# Minibinder design against a DUF1365 domain-containing protein from the PVC group

Target sequence: MKSRIYNGKMMHARQTPVRHSFSFPFYFYAIDIDELPELDRKVKGFGYNRWNPVCLRDSDYLRESGGFRERLSKFIDTSELDRIVLVTVARFIGKVFNPVSFYYGLRKDGSPACMVAEVNNTFGERHLYVMEPEGTFPLECKHMKQFHVSPFNDMKGNYEFTFSEPGEDLKIGIKLIRNGEVVMDAAMWGIGDELTTANLWKTVLWHPFTAALTMPRILWQAAVLHLKMKLPVFKHPQPDNPMTIKAKA

Starting binder sequence: EEFDYEELQQLPEYKAIKRAAKQALDNGDYDEGRRLALQLVEFYPEEVQEEARLIIDLYLKFVEEDNQ

Predicted complex (target, then binder):
Amino acid sequence: MKSRIYNGKMMHARQTPVRHSFSFPFYFYAIDIDELPELDRKVKGFGYNRWNPVCLRDSDYLRESGGFRERLSKFIDTSELDRIVLVTVARFIGKVFNPVSFYYGLRKDGSPACMVAEVNNTFGERHLYVMEPEGTFPLECKHMKQFHVSPFNDMKGNYEFTFSEPGEDLKIGIKLIRNGEVVMDAAMWGIGDELTTANLWKTVLWHPFTAALTMPRILWQAAVLHLKMKLPVFKHPQPDNPMTIKAKA
Amino acid sequence: EEFDYEELQQLPEYKAIKRAAKQALDNGDYDEGRRLALQLVEFYPEEVQEEARLIIDLYLKFVEEDNQ
């Protein structure tokens, strides 16, 4: 199967008032959506639209009902796509934190026909950015015509995306631009293996013993400090992106 | 009191146990691998140890079943 699990890191930088940068261990999936029924049957502990400790649910993506191809066809022309690759974080024991997901619309020759970014904010809003490539991988912002499909306000700035081809490694870059300045610069990168039972559970097992066991604690501690110490309130405008995790509290 | 994950990754005894656990599990010695992985759990704060033990059990359940 062509679906993969990537083990690598999330890198993040913010620009104001002082530049801060950090990285943390991170794993994610690149799933051929047509393989989801076979993955559900063959990868033990993985489920599609049913419970397993690791699962992917249609309800976590796009606001529409139906299969992925049907839902995407409401925003893009899927008739020319040979493969649609979803790059995302799946549910683990009923919990998902998925601030952004990406869809690679690939032609039969593997060239990119369209790219979609689905951005979820802390208010439960989903924003779709549809990109029409004018070349091949690696794709940079200047090589793509971009449309914002969500009804939400464009005054919050513009996202710029970069995409590598899904292969032995995968890198996706995200920049938030406001008033001509980069206010957030993030990237995810990893080295991939076929999504099999062994590779899935090796990744899940060893990821906690790298960073994942401490990530929920760091976020929970930040929330406790907010409530007890009356530190800055995390409200609109959001002071921190959910993908932004301060390594030092 | 703050748990320092990066400092833990550098402790010689933690690294040695982690390397041995990984080797045992990769070789299919699941009893030894489980025993060693459970020793890694003891280095973590008590509030996360139950989740870590669950993950070890899920690994063994699914990987061992897949190899049978």

All structures and effects described here come from computational prediction, and none has been confirmed by experiment.

## Helix 4 and the contacts around target Trp206

The binder variant p.Tyr5Phe + p.Lys22Trp + p.Ile55Val + p.Phe62Gln ranks far worse than the starting design and has no reliable modelled pose. Originally, Tyr5 meets target Thr210 and Lys22 meets target Trp206. In helix 4, Ile55 sits among the target's Phe92, Val204, Leu205 and Pro208, while Phe62 covers its Lys44, Gly45, Pro53 and Trp201. Shrinking both plausibly weakens hydrophobic packing.

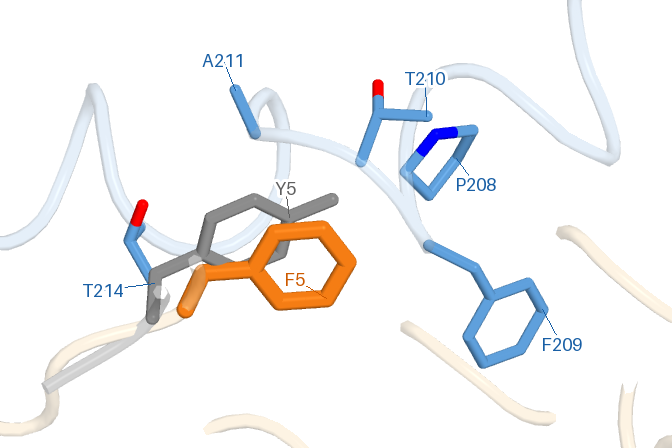
Binder p.Tyr5Phe, laid onto the earlier pose near target Phe209 and Thr210, with the old side chain gray, the new one orange and target residues blue. Each close-up shows one of several predicted models, with close polar atoms joined by dashes; some don't hold up in repeat predictions, and the text doesn't count them.

With p.Lys18Arg + p.Leu54Asn + p.Ile56Ala + p.Asp66Asn, predicted affinity decreases sharply and the binder's placement becomes uncertain. Asn54 puts a polar group where leucine meets target Ile93, and Asn66 lacks the charge for a salt bridge with target Lys44. The variant also alters Lys18, which hydrogen-bonds to the target's Phe209 backbone, so several causes are possible.

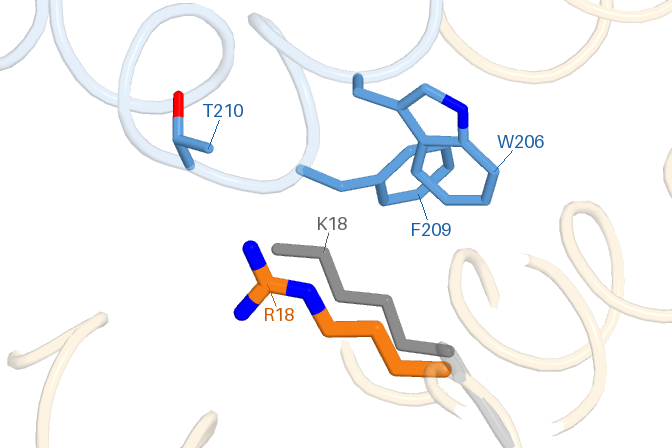
Binder p.Lys18Arg, laid onto the earlier pose beside target Trp206, Phe209 and Thr210.

The single mutation p.Glu51Gln ranks better and gives the best design so far. Glutamate in this helix 4 position only grazes target Phe92, whereas glutamine also brushes target Ala212 and Leu213. These contacts are light, so the benefit may come from removing a charge beside a nonpolar surface.

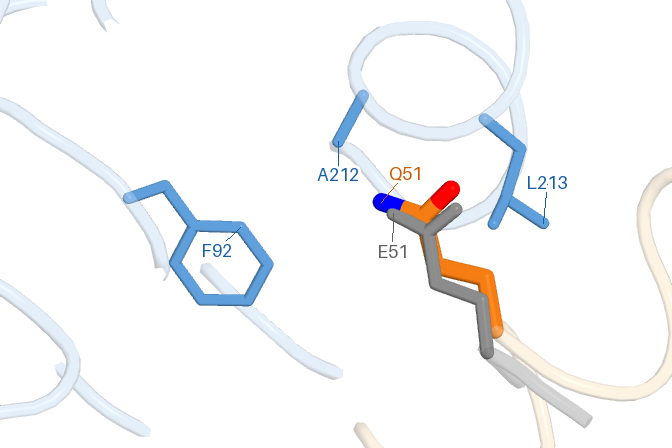
Binder p.Glu51Gln with target Phe92, Ala212 and Leu213.

## Residues facing target Trp201 and Phe209

Adding p.Ala21Val + p.Tyr44Val + p.Phe62Lys + p.Asp66Thr is predicted to diminish binding greatly, leaving no dependable pose. The binder gives up aromatic rings against target Phe209, from loop residue Tyr44, and target Trp201, from Phe62. It also loses the charge that pairs with target Lys44, and any of these losses could matter.

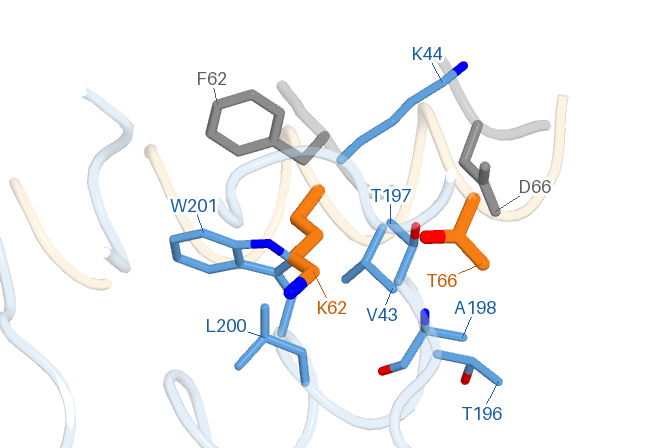
Binder p.Phe62Lys + p.Asp66Thr, laid onto the earlier pose near target Lys44, Thr197 and Trp201.

The variant p.Gln51Glu + p.Leu58Phe + p.Phe62Met + p.Asp66Ile ranks much worse, with an unresolved binding mode. It reverses the earlier gain and enlarges Leu58, which rests against target Pro53 and Trp201. Met62 and Ile66 are hydrophobic, but supply neither the flat ring nor the salt bridge of the residues they replace.

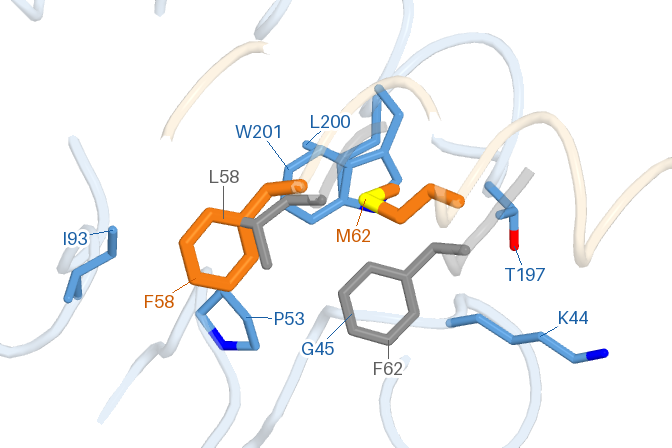
Binder p.Phe62Met + p.Leu58Phe, laid onto the earlier pose by target Pro53, Ile93 and Trp201.

Predicted affinity decreases steeply for p.Lys18Tyr + p.Lys22Asp + p.Gln51Asp + p.Glu65Ala, and the complex cannot be modelled with confidence. Both helix 2 lysines that lie against target Trp206 are replaced. Asp51 also returns a negative charge beside target Phe92, which may be unfavorable, as it appears to be with glutamate.

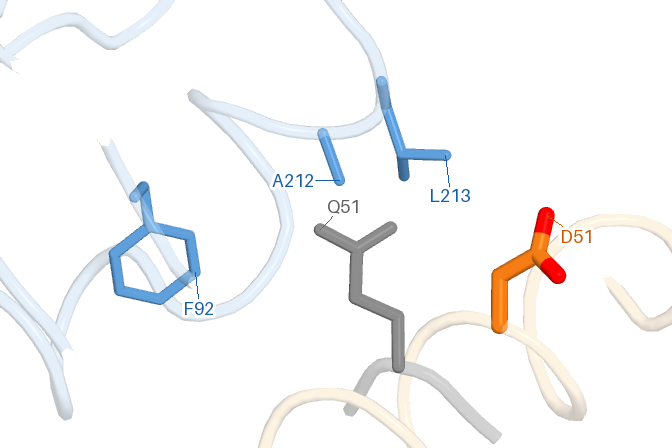
Binder p.Gln51Asp near target Phe92, Ala212 and Leu213.

The combination p.Lys22Ile + p.Val41Ala + p.Ala52Arg + p.Glu65Arg ranks far worse and yields no trustworthy pose. Binder Ala52 sits against target Phe209, where a long, charged arginine may not fit. Arg65 could also repel nearby target Lys44, though neither effect is tested alone.

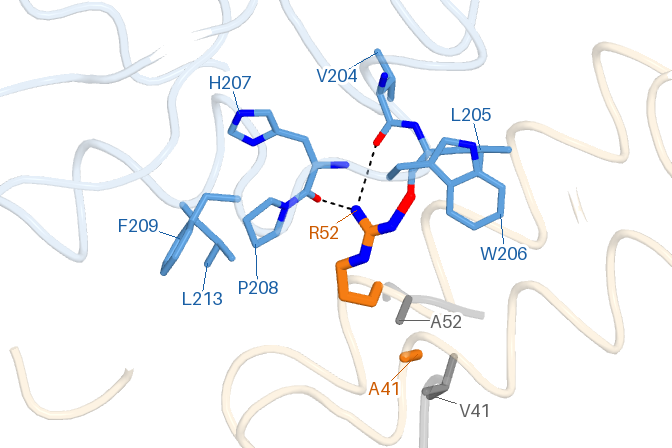
Binder p.Ala52Arg + p.Val41Ala near target Leu205, Pro208 and Phe209.

For p.Val48Ile + p.Gln51Ala + p.Ile55Leu + p.Leu58Ala, predicted affinity decreases heavily and the pose is undetermined. Ala58 removes most of the side chain that meets target Pro53 and Trp201. Ile48 and Leu55 change the shapes facing target Leu213 and Val204, respectively. Together, these changes may spoil the fit of helix 4 despite keeping it nonpolar.

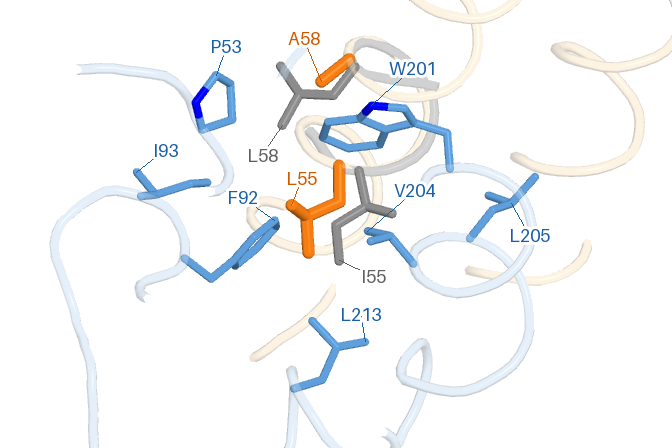
Binder p.Ile55Leu + p.Leu58Ala, laid onto the earlier pose among target Pro53, Phe92, Trp201 and Val204.

## The target's Lys202, Lys44 and Phe209 surfaces

The variant p.Lys22Glu + p.Ala37Asn + p.Phe62Tyr + p.Glu64Pro is predicted to boost binding and becomes the best design so far. Glu22 stays against target Trp206 and forms a salt bridge with target Lys202, replacing a like charge with an opposite one. Asn37 in helix 3 reaches target Leu205, Tyr62 keeps the phenylalanine's partners, and Pro64 makes no lasting contact.

Elsewhere, binder Lys18 gains a hydrogen bond to the target's Trp206 backbone, and binder Pro45 and Val48 meet target Phe209, while Leu40 leaves Trp206. The salt bridge is an appealing explanation, but the mutations cannot be credited separately.

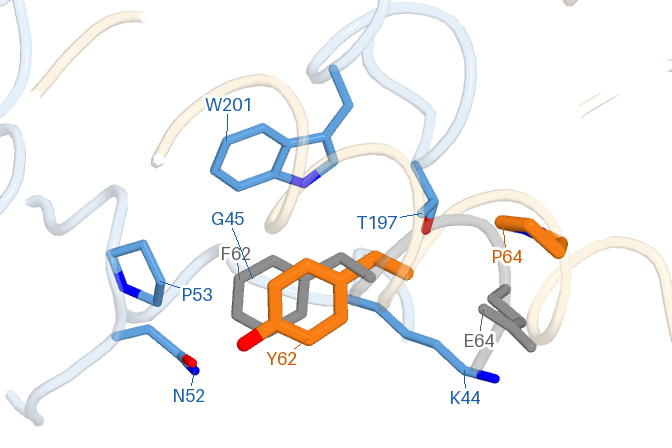
Binder p.Phe62Tyr + p.Glu64Pro near target Lys44, Gly45, Pro53 and Trp201.

On this new background, p.Phe3Leu ranks worse. Phe3, in the binder's N-terminal loop, touches target Phe209, but leucine does not hold that contact. The Lys18 hydrogen bond and Glu22 salt bridge also disappear, suggesting that the cost may lie partly in a disturbance of helix 2.

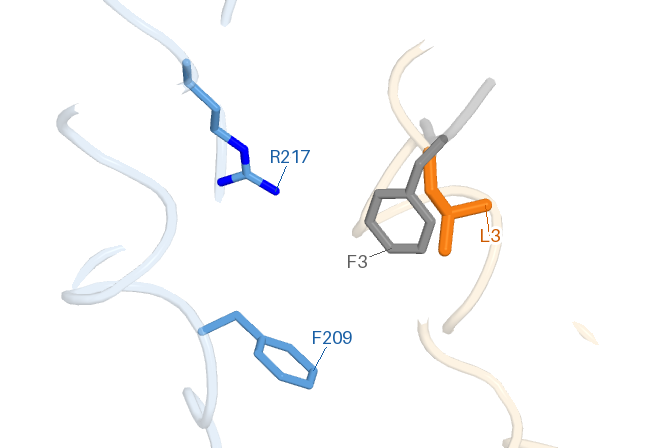
Binder p.Phe3Leu with target Phe209 and Arg217.

Introducing p.Glu1Ile + p.Asn37Val + p.Gln51Met + p.Tyr62Leu is predicted to diminish binding severely, and no credible pose emerges. Asn37, beside target Leu205, and Gln51, now against target Phe92 and Ala212, both become nonpolar. That does not rescue a variant lacking the ring at binder position 62.

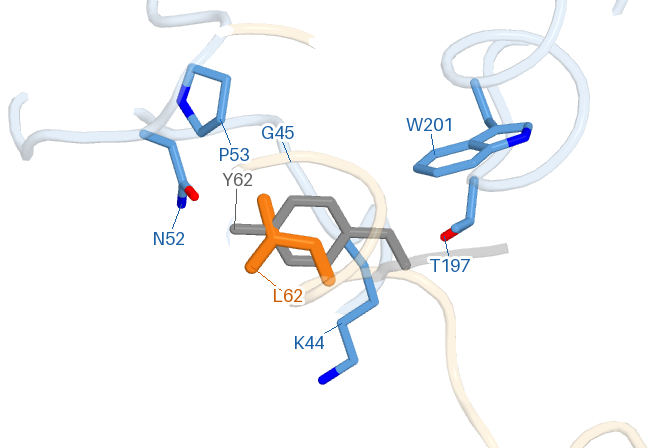
Binder p.Tyr62Leu beside target Lys44, Gly45, Pro53 and Trp201.

The variant p.Glu1Thr + p.Ile56Gln + p.Tyr62Glu + p.Glu65Ala ranks far worse, again without a reliable pose. Glu1, Ile56 and Glu65 have little or no contact with the target, making the loss of Tyr62 the likeliest cause. Glutamate could in principle pair with target Lys44, but offers little surface to target Pro53 and Trp201.

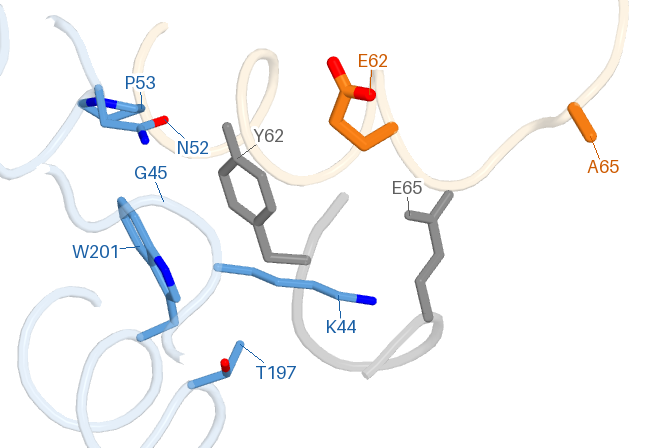
Binder p.Tyr62Glu + p.Glu65Ala, laid onto the earlier pose near target Lys44, Pro53 and Trp201.

With p.Tyr5Phe + p.Gln9Glu + p.Tyr44Phe + p.Leu58Trp, predicted affinity decreases greatly and the binder shifts on the target. Trp58 keeps the leucine's partners, target Pro53, Phe92 and Trp201, and adds Ile93. However, Phe5 loses target Phe209, Phe44 loses target Pro208 and Phe209, and the Glu22 salt bridge breaks. The bulky tryptophan may displace the binder, although the missing tyrosine hydroxyls could also contribute.

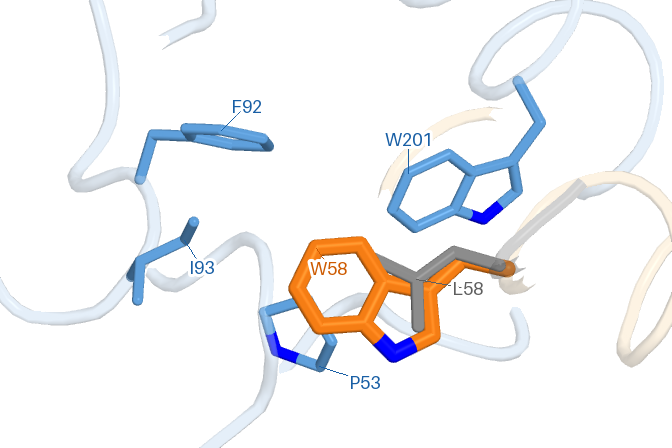
Binder p.Leu58Trp among target Pro53, Phe92, Ile93 and Trp201.

On its own, p.Tyr62Lys ranks far worse, and the binder no longer has a well-defined placement. A flexible, positive side chain replaces the ring against target Gly45, Pro53 and Trp201, next to the positive Lys44. Every nonaromatic residue tried here belongs to a much poorer variant, which points to lost ring packing, with repulsion a possible extra cost for lysine.

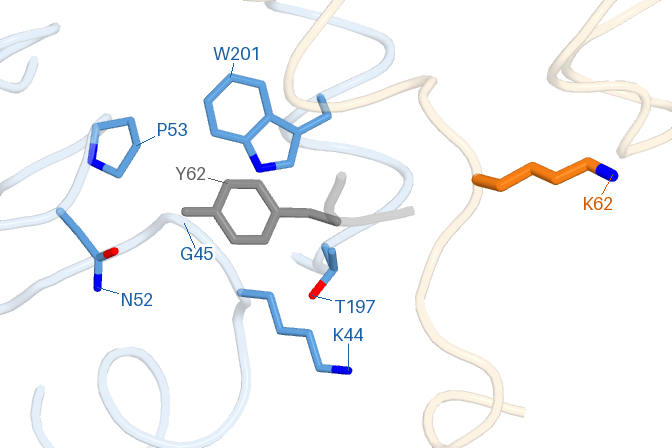
Binder p.Tyr62Lys, laid onto the earlier pose by target Lys44, Gly45, Pro53 and Trp201.

## Helices 1 and 2

Predicted affinity increases with p.Glu2Pro + p.Gln9Leu + p.Leu11Asp + p.Glu50Asp, which becomes the best design so far. Gln9 only skims target Pro25, whereas Leu9 settles against both Phe24 and Pro25, a nonpolar strand surface suited to leucine. The other mutated residues make no steady target contact.

Binder Tyr5 trades target Pro25 for Met215, and Leu8 meets target Phe209 as Phe3 leaves it, so the Phe3 contact appears dispensable here. Leu9 is a plausible source of the gain, but it is not tested alone.

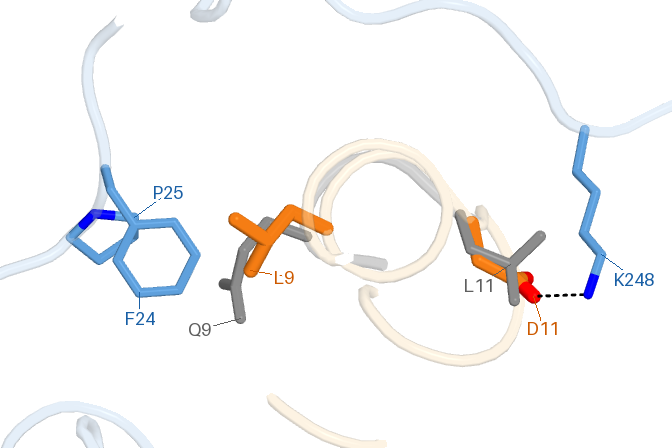
Binder p.Gln9Leu + p.Leu11Asp, with the old binder laid onto the new pose, near target Phe24, Pro25 and Lys248.

The mutation p.Lys18Phe is predicted to diminish binding. Phenylalanine still lies against target Trp206, but its side chain cannot hydrogen-bond to that residue's backbone as lysine can. Helix 1 also rearranges, with Phe3 and Tyr5 regaining earlier contacts while Tyr5 loses target Met215 and Leu9 loses target Phe24. An aromatic contact seems a poor trade for this polar anchor.

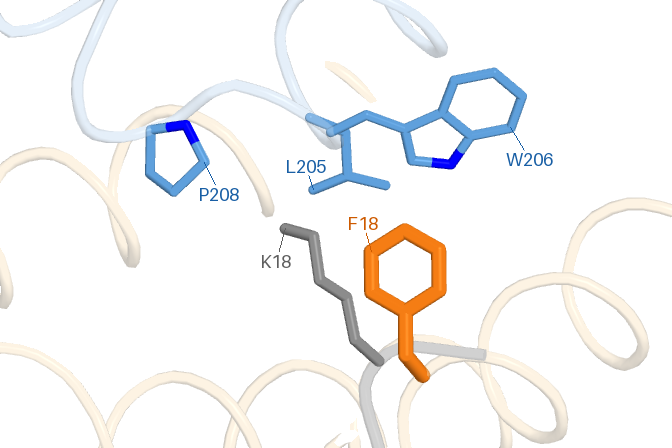
Binder p.Lys18Phe with target Leu205, Trp206 and Pro208.

## What the target wants from a binder

The best design overall ranks far better than the start and has a confidently predicted interface. It carries p.Glu2Pro + p.Gln9Leu + p.Leu11Asp + p.Lys22Glu + p.Ala37Asn + p.Glu50Asp + p.Glu51Gln + p.Phe62Tyr + p.Glu64Pro.

Its sequence: EPFDYEELLQDPEYKAIKRAAEQALDNGDYDEGRRLNLQLVEFYPEEVQDQARLIIDLYLKYVPEDNQ

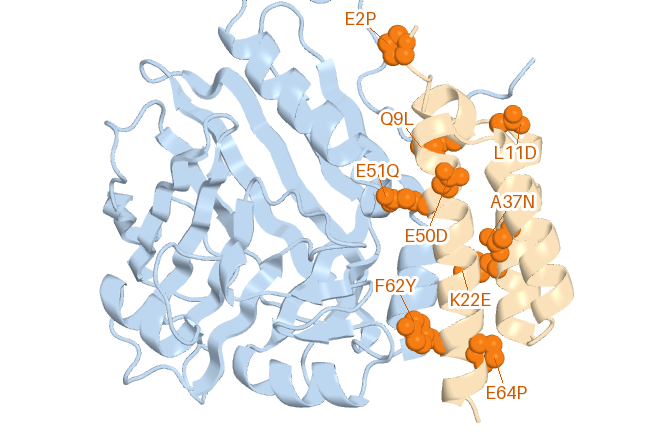
The whole final complex, with the target pale blue, the binder pale orange and side chains that differ from the start as orange spheres.

The predictions favor a closely fitted hydrophobic face on binder helix 4. Ile55 meets target Phe92, Val204, Leu205 and Pro208, while Leu58, Tyr59 and Tyr62 gather around target Trp201. Position 62 appears to need an aromatic ring, either phenylalanine or tyrosine, and position 51 does better with neutral glutamine than with glutamate.

Binder Tyr5, Leu8, Tyr44, Pro45 and Val48 surround target Phe209, and nonpolar Leu9 extends the interface to target Phe24 and Pro25. On helix 2, the predictions favor a hydrogen-bond donor, Lys18, for the target's Trp206 backbone, and the best design pairs acidic Glu22 and Asp26 with target Lys202.

The clearest things to avoid are lysine at binder position 62, phenylalanine at 18 and glutamate at 51. Resizing Ile55 or Leu58 and replacing Tyr44 or Asp66 also look risky, though that evidence comes only from variants with several mutations.